Mutating a nanobody against a blue copper protein

The target was a blue (type 1) copper domain-containing protein from an unclassified Mesorhizobium.

Target sequence: MSNTVTVEIRNFAFHPARAEINPGDKVIWRNHDHMGHSALRQREPLFDTGVLLSGESSLPITFDAESDNEGFEYFCEPHPQMKGTVVSKSDK

Starting nanobody, numbered sequentially: QVQLVESGGGLVQPGGSLRLSCAASRSLSDFGLMGWYRQAPGKERESVASHLYSGKAYYADSVKGRFTISRDNAKNTVYLQMNSLKPEDTAVYYCTTEYSDSREQSWGQGTQVTVSS

Predicted complex (target, then binder):
Amino acid sequence: MSNTVTVEIRNFAFHPARAEINPGDKVIWRNHDHMGHSALRQREPLFDTGVLLSGESSLPITFDAESDNEGFEYFCEPHPQMKGTVVSKSDK
Amino acid sequence: QVQLVESGGGLVQPGGSLRLSCAASRSLSDFGLMGWYRQAPGKERESVASHLYSGKAYYADSVKGRFTISRDNAKNTVYLQMNSLKPEDTAVYYCTTEYSDSREQSWGQGTQVTVSS
Repeated sequence: MSNTVTVEIRNFAFHPARAEINPGDKVIWRNHDHMGHSALRQREPLFDTGVLLSGESSLPITFDAESDNEGFEYFCEPHPQMKGTVVSKSDK
Repeated sequence: QVQLVESGGGLVQPGGSLRLSCAASRSLSDFGLMGWYRQAPGKERESVASHLYSGKAYYADSVKGRFTISRDNAKNTVYLQMNSLKPEDTAVYYCTTEYSDSREQSWGQGTQVTVSS
């Protein structure tokens, strides 16, 4: 049974900035800002929420692979200095 | 501040078309996102379409297949082609931009679109 973790986009940032999940979990991004935002990773595993307008949420994105401790880094495509990380690690 | 000047609004019958233009006072390369919002009388402002500088476009479900956002970088202009217009498309349409490197969002003064028989 996978879990779904929500990353909240608020005040030009991702919350949590470092989302810790287990392999097989899903992540949803939800935009609370009045500006458009996205979560885009251009290295494997590739993902792109597309632009989320105010009040919108992404489709769930599944993370089957484990990451290292640096995690899967991503950024907001409209605002490239907005960065976040998904860390996918088994609890053991 | 960037200045945004909308044009192309007007009165049109249902099923008609209009093309809105939004001229920016700066290069479009300064903006991470450009878009169109609308506000009908008594309603909240809503997003209609947005355009990443990369060329990717996003649309509200209510306008998908009928509206197309585009741009001309040489003229610093963003367009909204509106086809198959319906009375519920009646609103003031606002051009918006968001700088790629700041929290600044800019809005034009708006252009009225009225769809009525």

All structures and binding outcomes here were computed, not measured.

1. The first design put isoleucine in place of the binder's Glu98, a CDR3 residue that lay against target Met35 and hydrogen-bonded to His79 and the Gly36 backbone. The mutation greatly reduced predicted binding, and the starting design remained the incumbent. No reliable pose emerged, perhaps because a branched hydrocarbon cannot satisfy those polar partners.

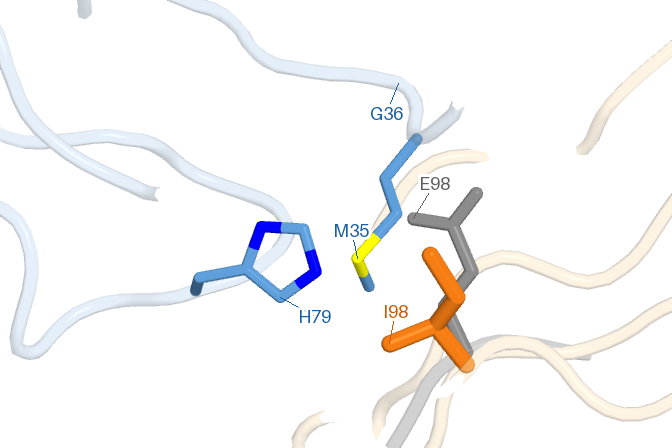
Isoleucine in place of Glu98, overlaid on the incumbent's pose near target Met35, Gly36 and His79 (old side chain gray, new orange, target blue). Here and below, any dashes link polar atoms that lie close in one sampled model; the text goes by what most predictions agree on, which may be fewer bonds.

2. Next came alanine in place of Gly32 in CDR1 and glycine in place of Ser100 in CDR3. Both original residues grazed target Pro78, and the serine also brushed His79 and Pro80. The pair was predicted to be affinity-reducing. Its placement was uncertain; exchanging glycines may have altered loop flexibility.

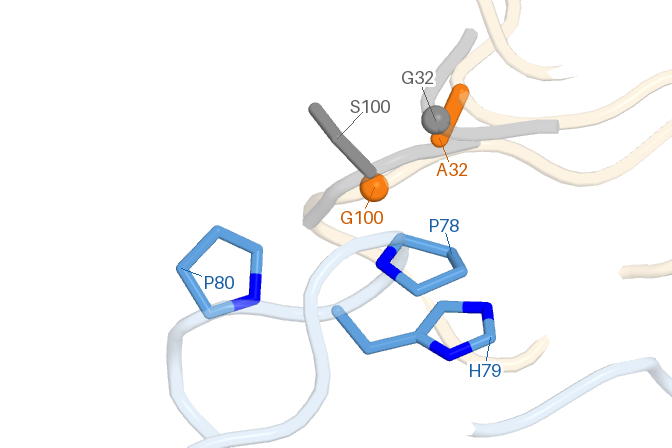
Alanine in place of Gly32 and glycine in place of Ser100, with target Pro78, His79 and Pro80.

3. Glycine in place of Tyr99 removed a CDR3 ring from a position that scarcely reached target His79. The predicted outcome was essentially unchanged affinity, and the incumbent stayed. Glycine only skimmed target Pro78 and His79, and the ring had apparently contributed little.

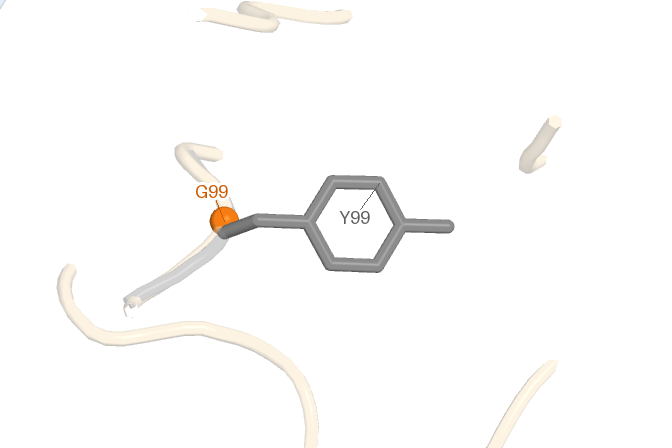
Glycine in place of Tyr99, with no target residue near enough to draw.

4. Isoleucine in place of Ser50 enlarged a CDR2 residue at the fringe of target Val51 and Leu53. The computed call on binding was unfavorable. No dependable pose resulted; although those neighbors are hydrophobic, there may have been too little room.

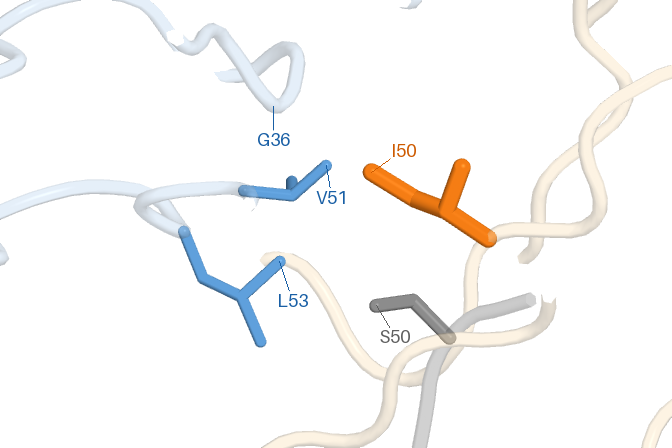
Isoleucine in place of Ser50, with target Gly36, Val51 and Leu53.

5. This design combined arginine in place of Glu98, the partner of target Met35, Gly36 and His79, with tyrosine in place of CDR3's Arg103, which rested on target Phe12. Against this target, the prediction was strongly unfavorable. With the complex unresolved, either the charge reversal or the new ring could have been responsible.

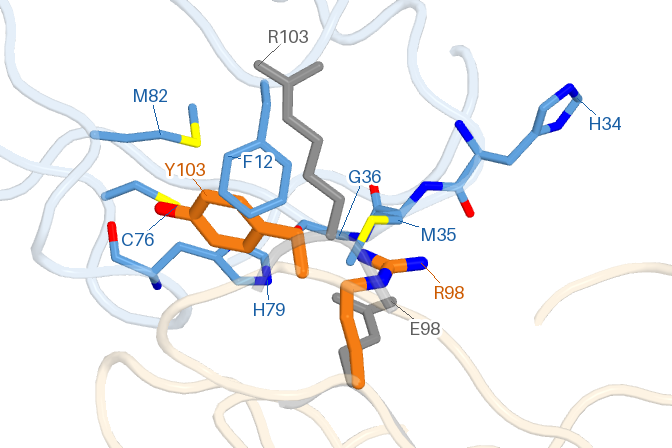
Arginine in place of Glu98 and tyrosine in place of Arg103, overlaid on the incumbent's pose near target Phe12, Met35, Gly36 and His79.

6. Histidine in place of Arg103 changed only that neighbor of target Phe12. It sharply reduced predicted binding. The model gave no trustworthy contacts, but arginine's long, flexible, cationic side chain may suit the phenyl ring better than another ring does.

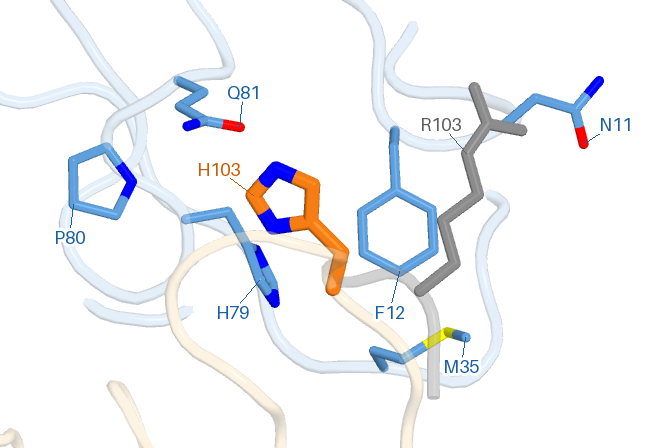
Histidine in place of Arg103, with target residues including Phe12, Met35 and His79.

7. Methionine in place of CDR2's Tyr58 came with threonine in place of CDR3's Ser102. The tyrosine had covered target Gly50 and Val51, while the serine grazed target Phe12, Met35 and His79. The variant was modelled as strongly affinity-reducing, with no settled pose. Losing a flat ring over glycine could have mattered, as could crowding at binder position 102.

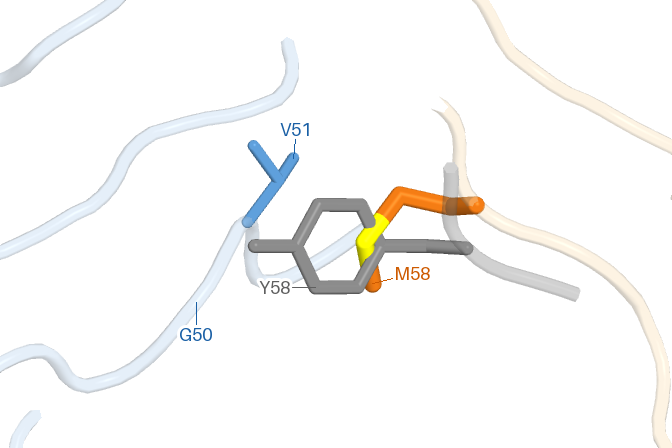
Methionine in place of Tyr58, with target Gly50 and Val51.

8. Tyrosine in place of Ser102 was tried alone, at the same light contact with target Phe12, Met35 and His79. The predicted outcome was a large loss of affinity. The binder could not be placed reliably, possibly because this position needed a small residue.

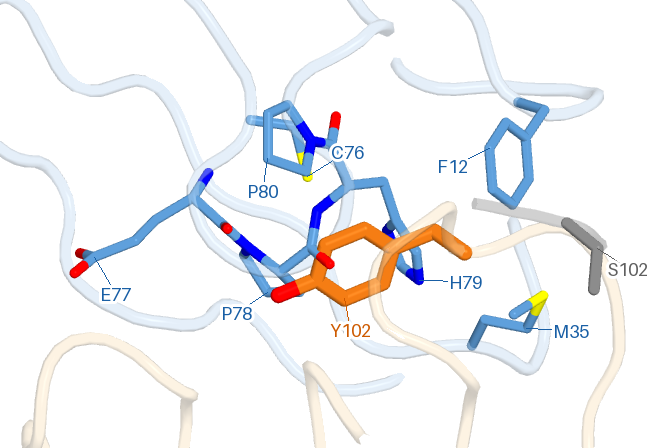
Tyrosine in place of Ser102, overlaid on the incumbent's pose near target Phe12, Met35 and His79.

9. Tyrosine in place of the binder's Leu52 accompanied isoleucine in place of Ser102. The CDR2 leucine had nestled against target Val51, Glu77 and Pro78, while the serine bordered the target's Phe12 patch. The computed call was strongly unfavorable, and no convincing complex formed. Both mutations added bulk, so either might have caused crowding.

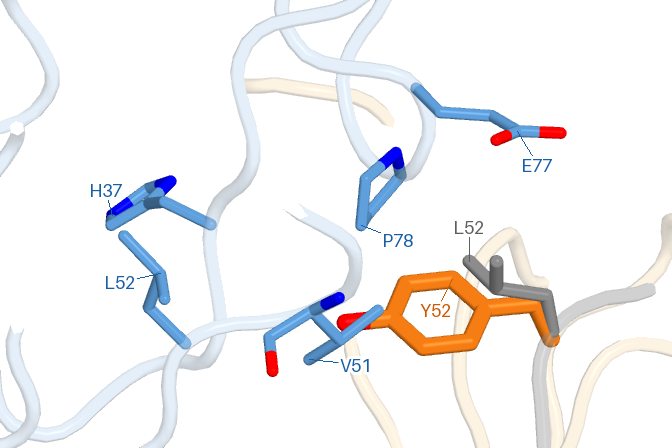
Tyrosine in place of binder Leu52, overlaid on the incumbent's pose near target Val51, Glu77 and Pro78.

10. Proline in place of Leu33, which joined CDR1 to target Gly36 and Val51, was paired with phenylalanine in place of Arg103, beside target Phe12. For binding, the prediction was highly unfavorable. The pose was uncertain; proline may have strained the backbone, but the loss of arginine could also have contributed.

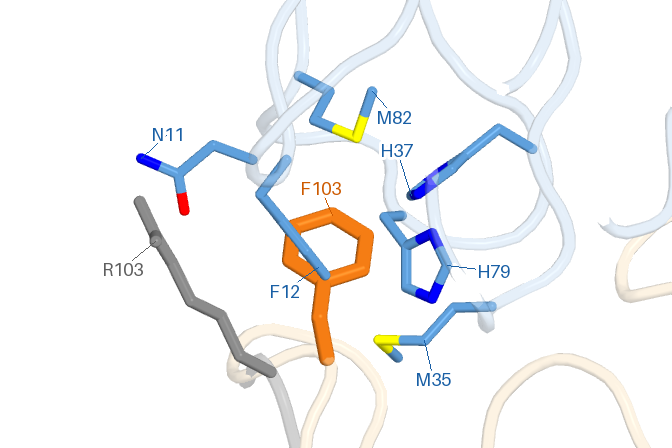
Phenylalanine in place of Arg103, overlaid on the incumbent's pose near target Asn11, Phe12, Met35 and His79.

11. Serine in place of Glu98 shortened the residue that contacted target Met35, Gly36 and His79. The mutation greatly boosted predicted binding, and this design became the incumbent. Serine gave up the bond to target Gly36, kept the one to His79, and sat against Phe12 and Met35. Binder Leu33 now reached target Met35, while framework Tyr37 met target His34 and hydrogen-bonded to the Met35 backbone. A smaller polar residue probably let the surfaces settle closer.

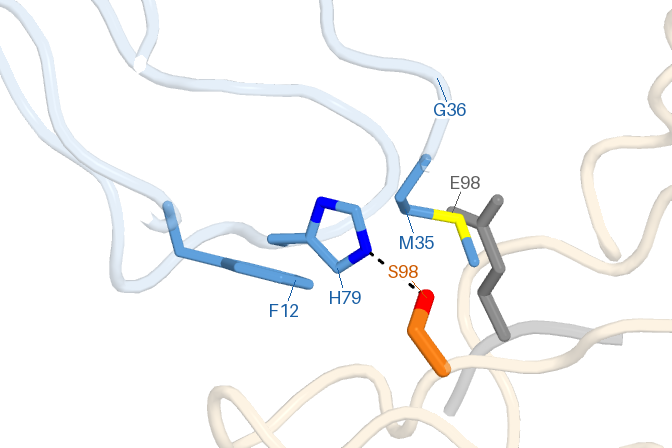
Serine in place of Glu98, with target Phe12, Met35, Gly36 and His79.

12. Threonine in place of the new Ser98, beside target Phe12, Met35 and His79, came with leucine in place of Asp101, a CDR3 residue just reaching target Gln81. The pair was predicted to be severely affinity-reducing. No reliable contacts emerged. Threonine's extra methyl may not have fitted, or the aspartate may have supported the loop.

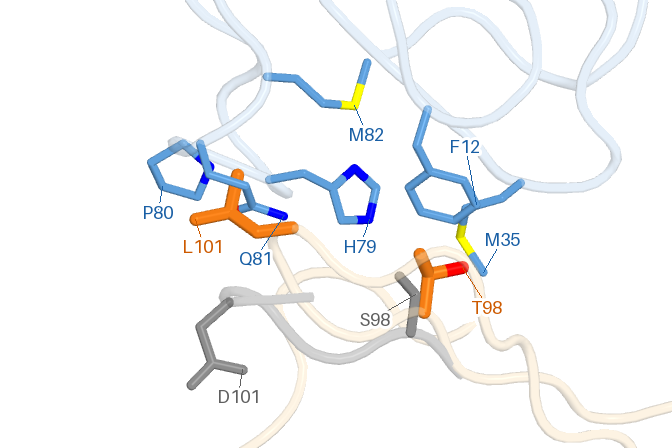
Threonine in place of Ser98 and leucine in place of Asp101, overlaid on the incumbent's pose near target Phe12, Met35, His79 and Gln81.

13. Serine in place of Tyr58 removed the ring over target Gly50 and Val51, and asparagine in place of Ser102 enlarged a residue now grazing only target Phe12. The expected outcome was a large loss of affinity, with the pose undetermined. As in design 7, lost packing and added bulk were both plausible causes.

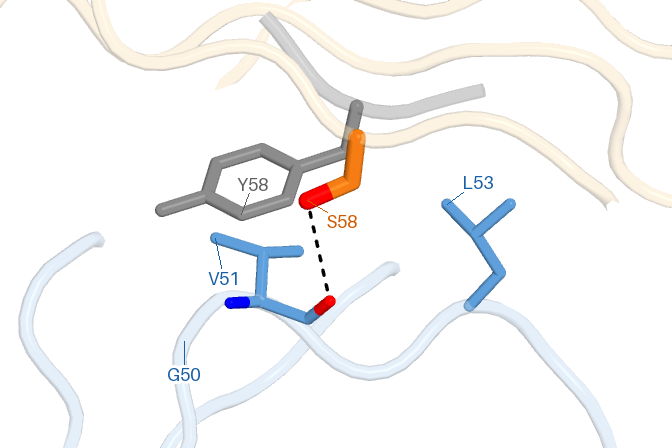
Serine in place of Tyr58, with target Gly50, Val51 and Leu53.

14. Tryptophan in place of Ser100 put a broad ring where serine had skimmed target Pro78, His79 and Pro80. The computed call was neutral, so the incumbent stayed. Tryptophan lay against both prolines, as aromatic rings often do, but the added contact brought no evident benefit.

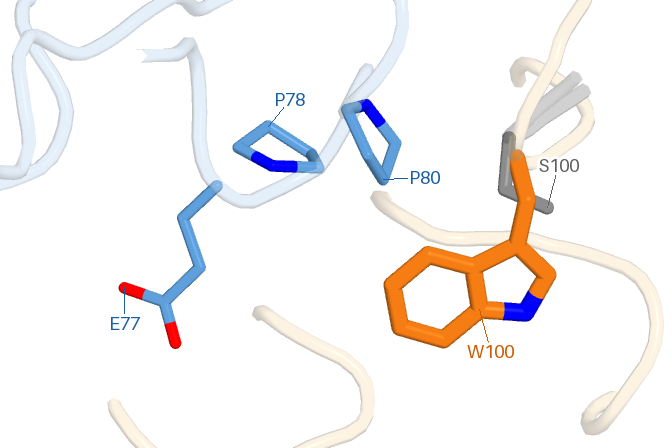
Tryptophan in place of Ser100, with target Glu77, Pro78 and Pro80.

15. Tryptophan in place of Ser100 returned beside those prolines, together with glutamate in place of Leu33, which had contacted target Met35, Gly36, Val51 and Pro78. Against the target, the prediction was favorable, and both mutations entered the incumbent. Glu33 stayed against target Met35 and Gly36 and hydrogen-bonded to the Gly36 backbone, while Trp100 covered the prolines. Binder Thr96 reached target Met35, and binder Lys56 leaned onto target Glu77 but lost its salt bridge to Asp48. Since tryptophan alone had been neutral, glutamate's backbone bond was a likely contributor, though the mutations may have cooperated.

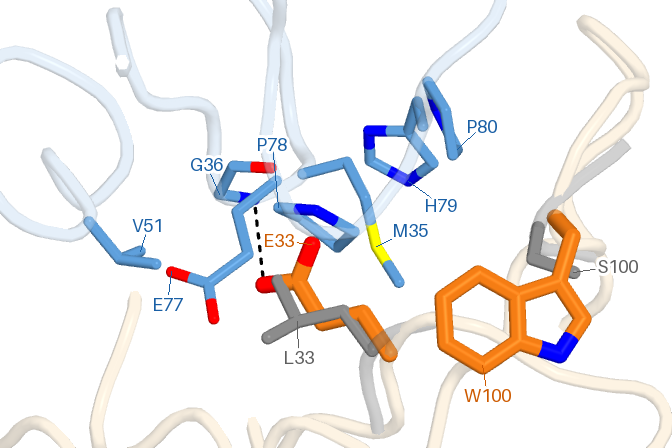
Glutamate in place of Leu33 and tryptophan in place of Ser100, with target Met35, Gly36, Val51, Pro78 and Pro80.

16. Alanine in place of Tyr59 trimmed a CDR2 residue in marginal contact with target Leu53. It reduced predicted binding. Alanine still grazed that leucine, but framework Ser47 no longer rested on it. Binder Lys56 regained its salt bridge to target Asp48, and binder Tyr58 hydrogen-bonded to the target's Val51 backbone. These mixed changes did not clearly explain the loss.

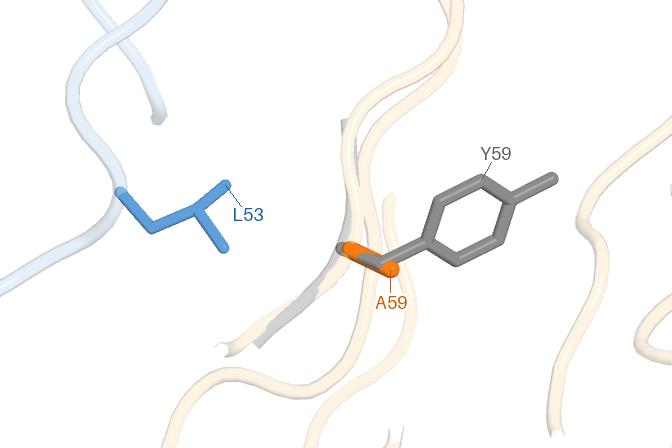
Alanine in place of Tyr59, with target Leu53.

17. Phenylalanine in place of Arg103, the partner of target Phe12, was now tried alone. The variant was predicted to be affinity-reducing. The ring kept that contact and added target Gln81 and Met82, suggesting that arginine's charge or flexibility mattered more than extra packing.

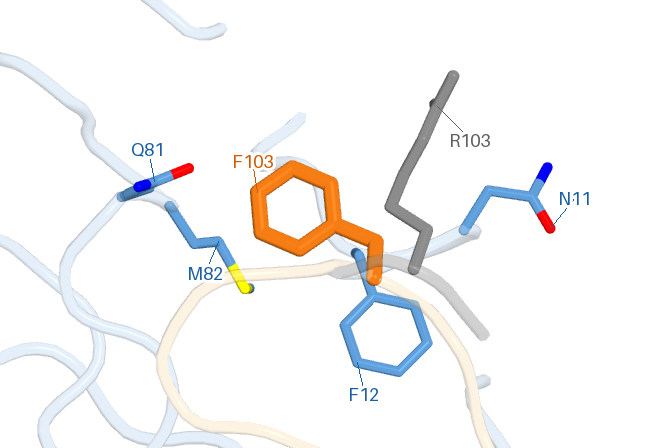
Phenylalanine in place of Arg103, with target Asn11, Phe12, Gln81 and Met82.

The best overall was design 15, with glutamate in place of Leu33, serine in place of Glu98 and tryptophan in place of Ser100. Its interface was modelled with confidence, and its predicted binding was far better than the starting nanobody's.

Final sequence: QVQLVESGGGLVQPGGSLRLSCAASRSLSDFGEMGWYRQAPGKERESVASHLYSGKAYYADSVKGRFTISRDNAKNTVYLQMNSLKPEDTAVYYCTTSYWDSREQSWGQGTQVTVSS

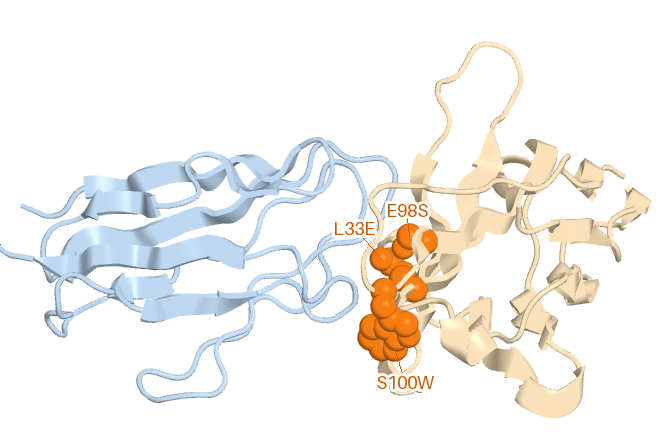
The final complex, with the target pale blue, the binder pale orange and the side chains that differ from the start as orange spheres.

The predictions favored a close fit around target Met35, with small, polar binder Ser98 bonding to target His79 and binder Glu33 bonding to the target's Gly36 backbone. Binder Tyr37, Thr96, Gln105 and Trp107 completed the patch around target His34 and Met35.

They also favored keeping the binder's flexible Arg103 on target Phe12, its aromatic Tyr58 over target Gly50 and Val51, and its aliphatic Leu52 against target Val51, Glu77 and Pro78, although the latter two were changed only in paired mutations. Binder Lys56 supplied a salt bridge to target Glu77 and binder Ser47 met target Leu53, while Trp100 was tolerated over the target's prolines.

In the binder, the predictions argued against isoleucine at 50 or 98, rings at 103, bulk at 102 and trimming Tyr59 to alanine. Lightly contacting positions were not always free to change, and extra contacts did not by themselves improve predicted binding.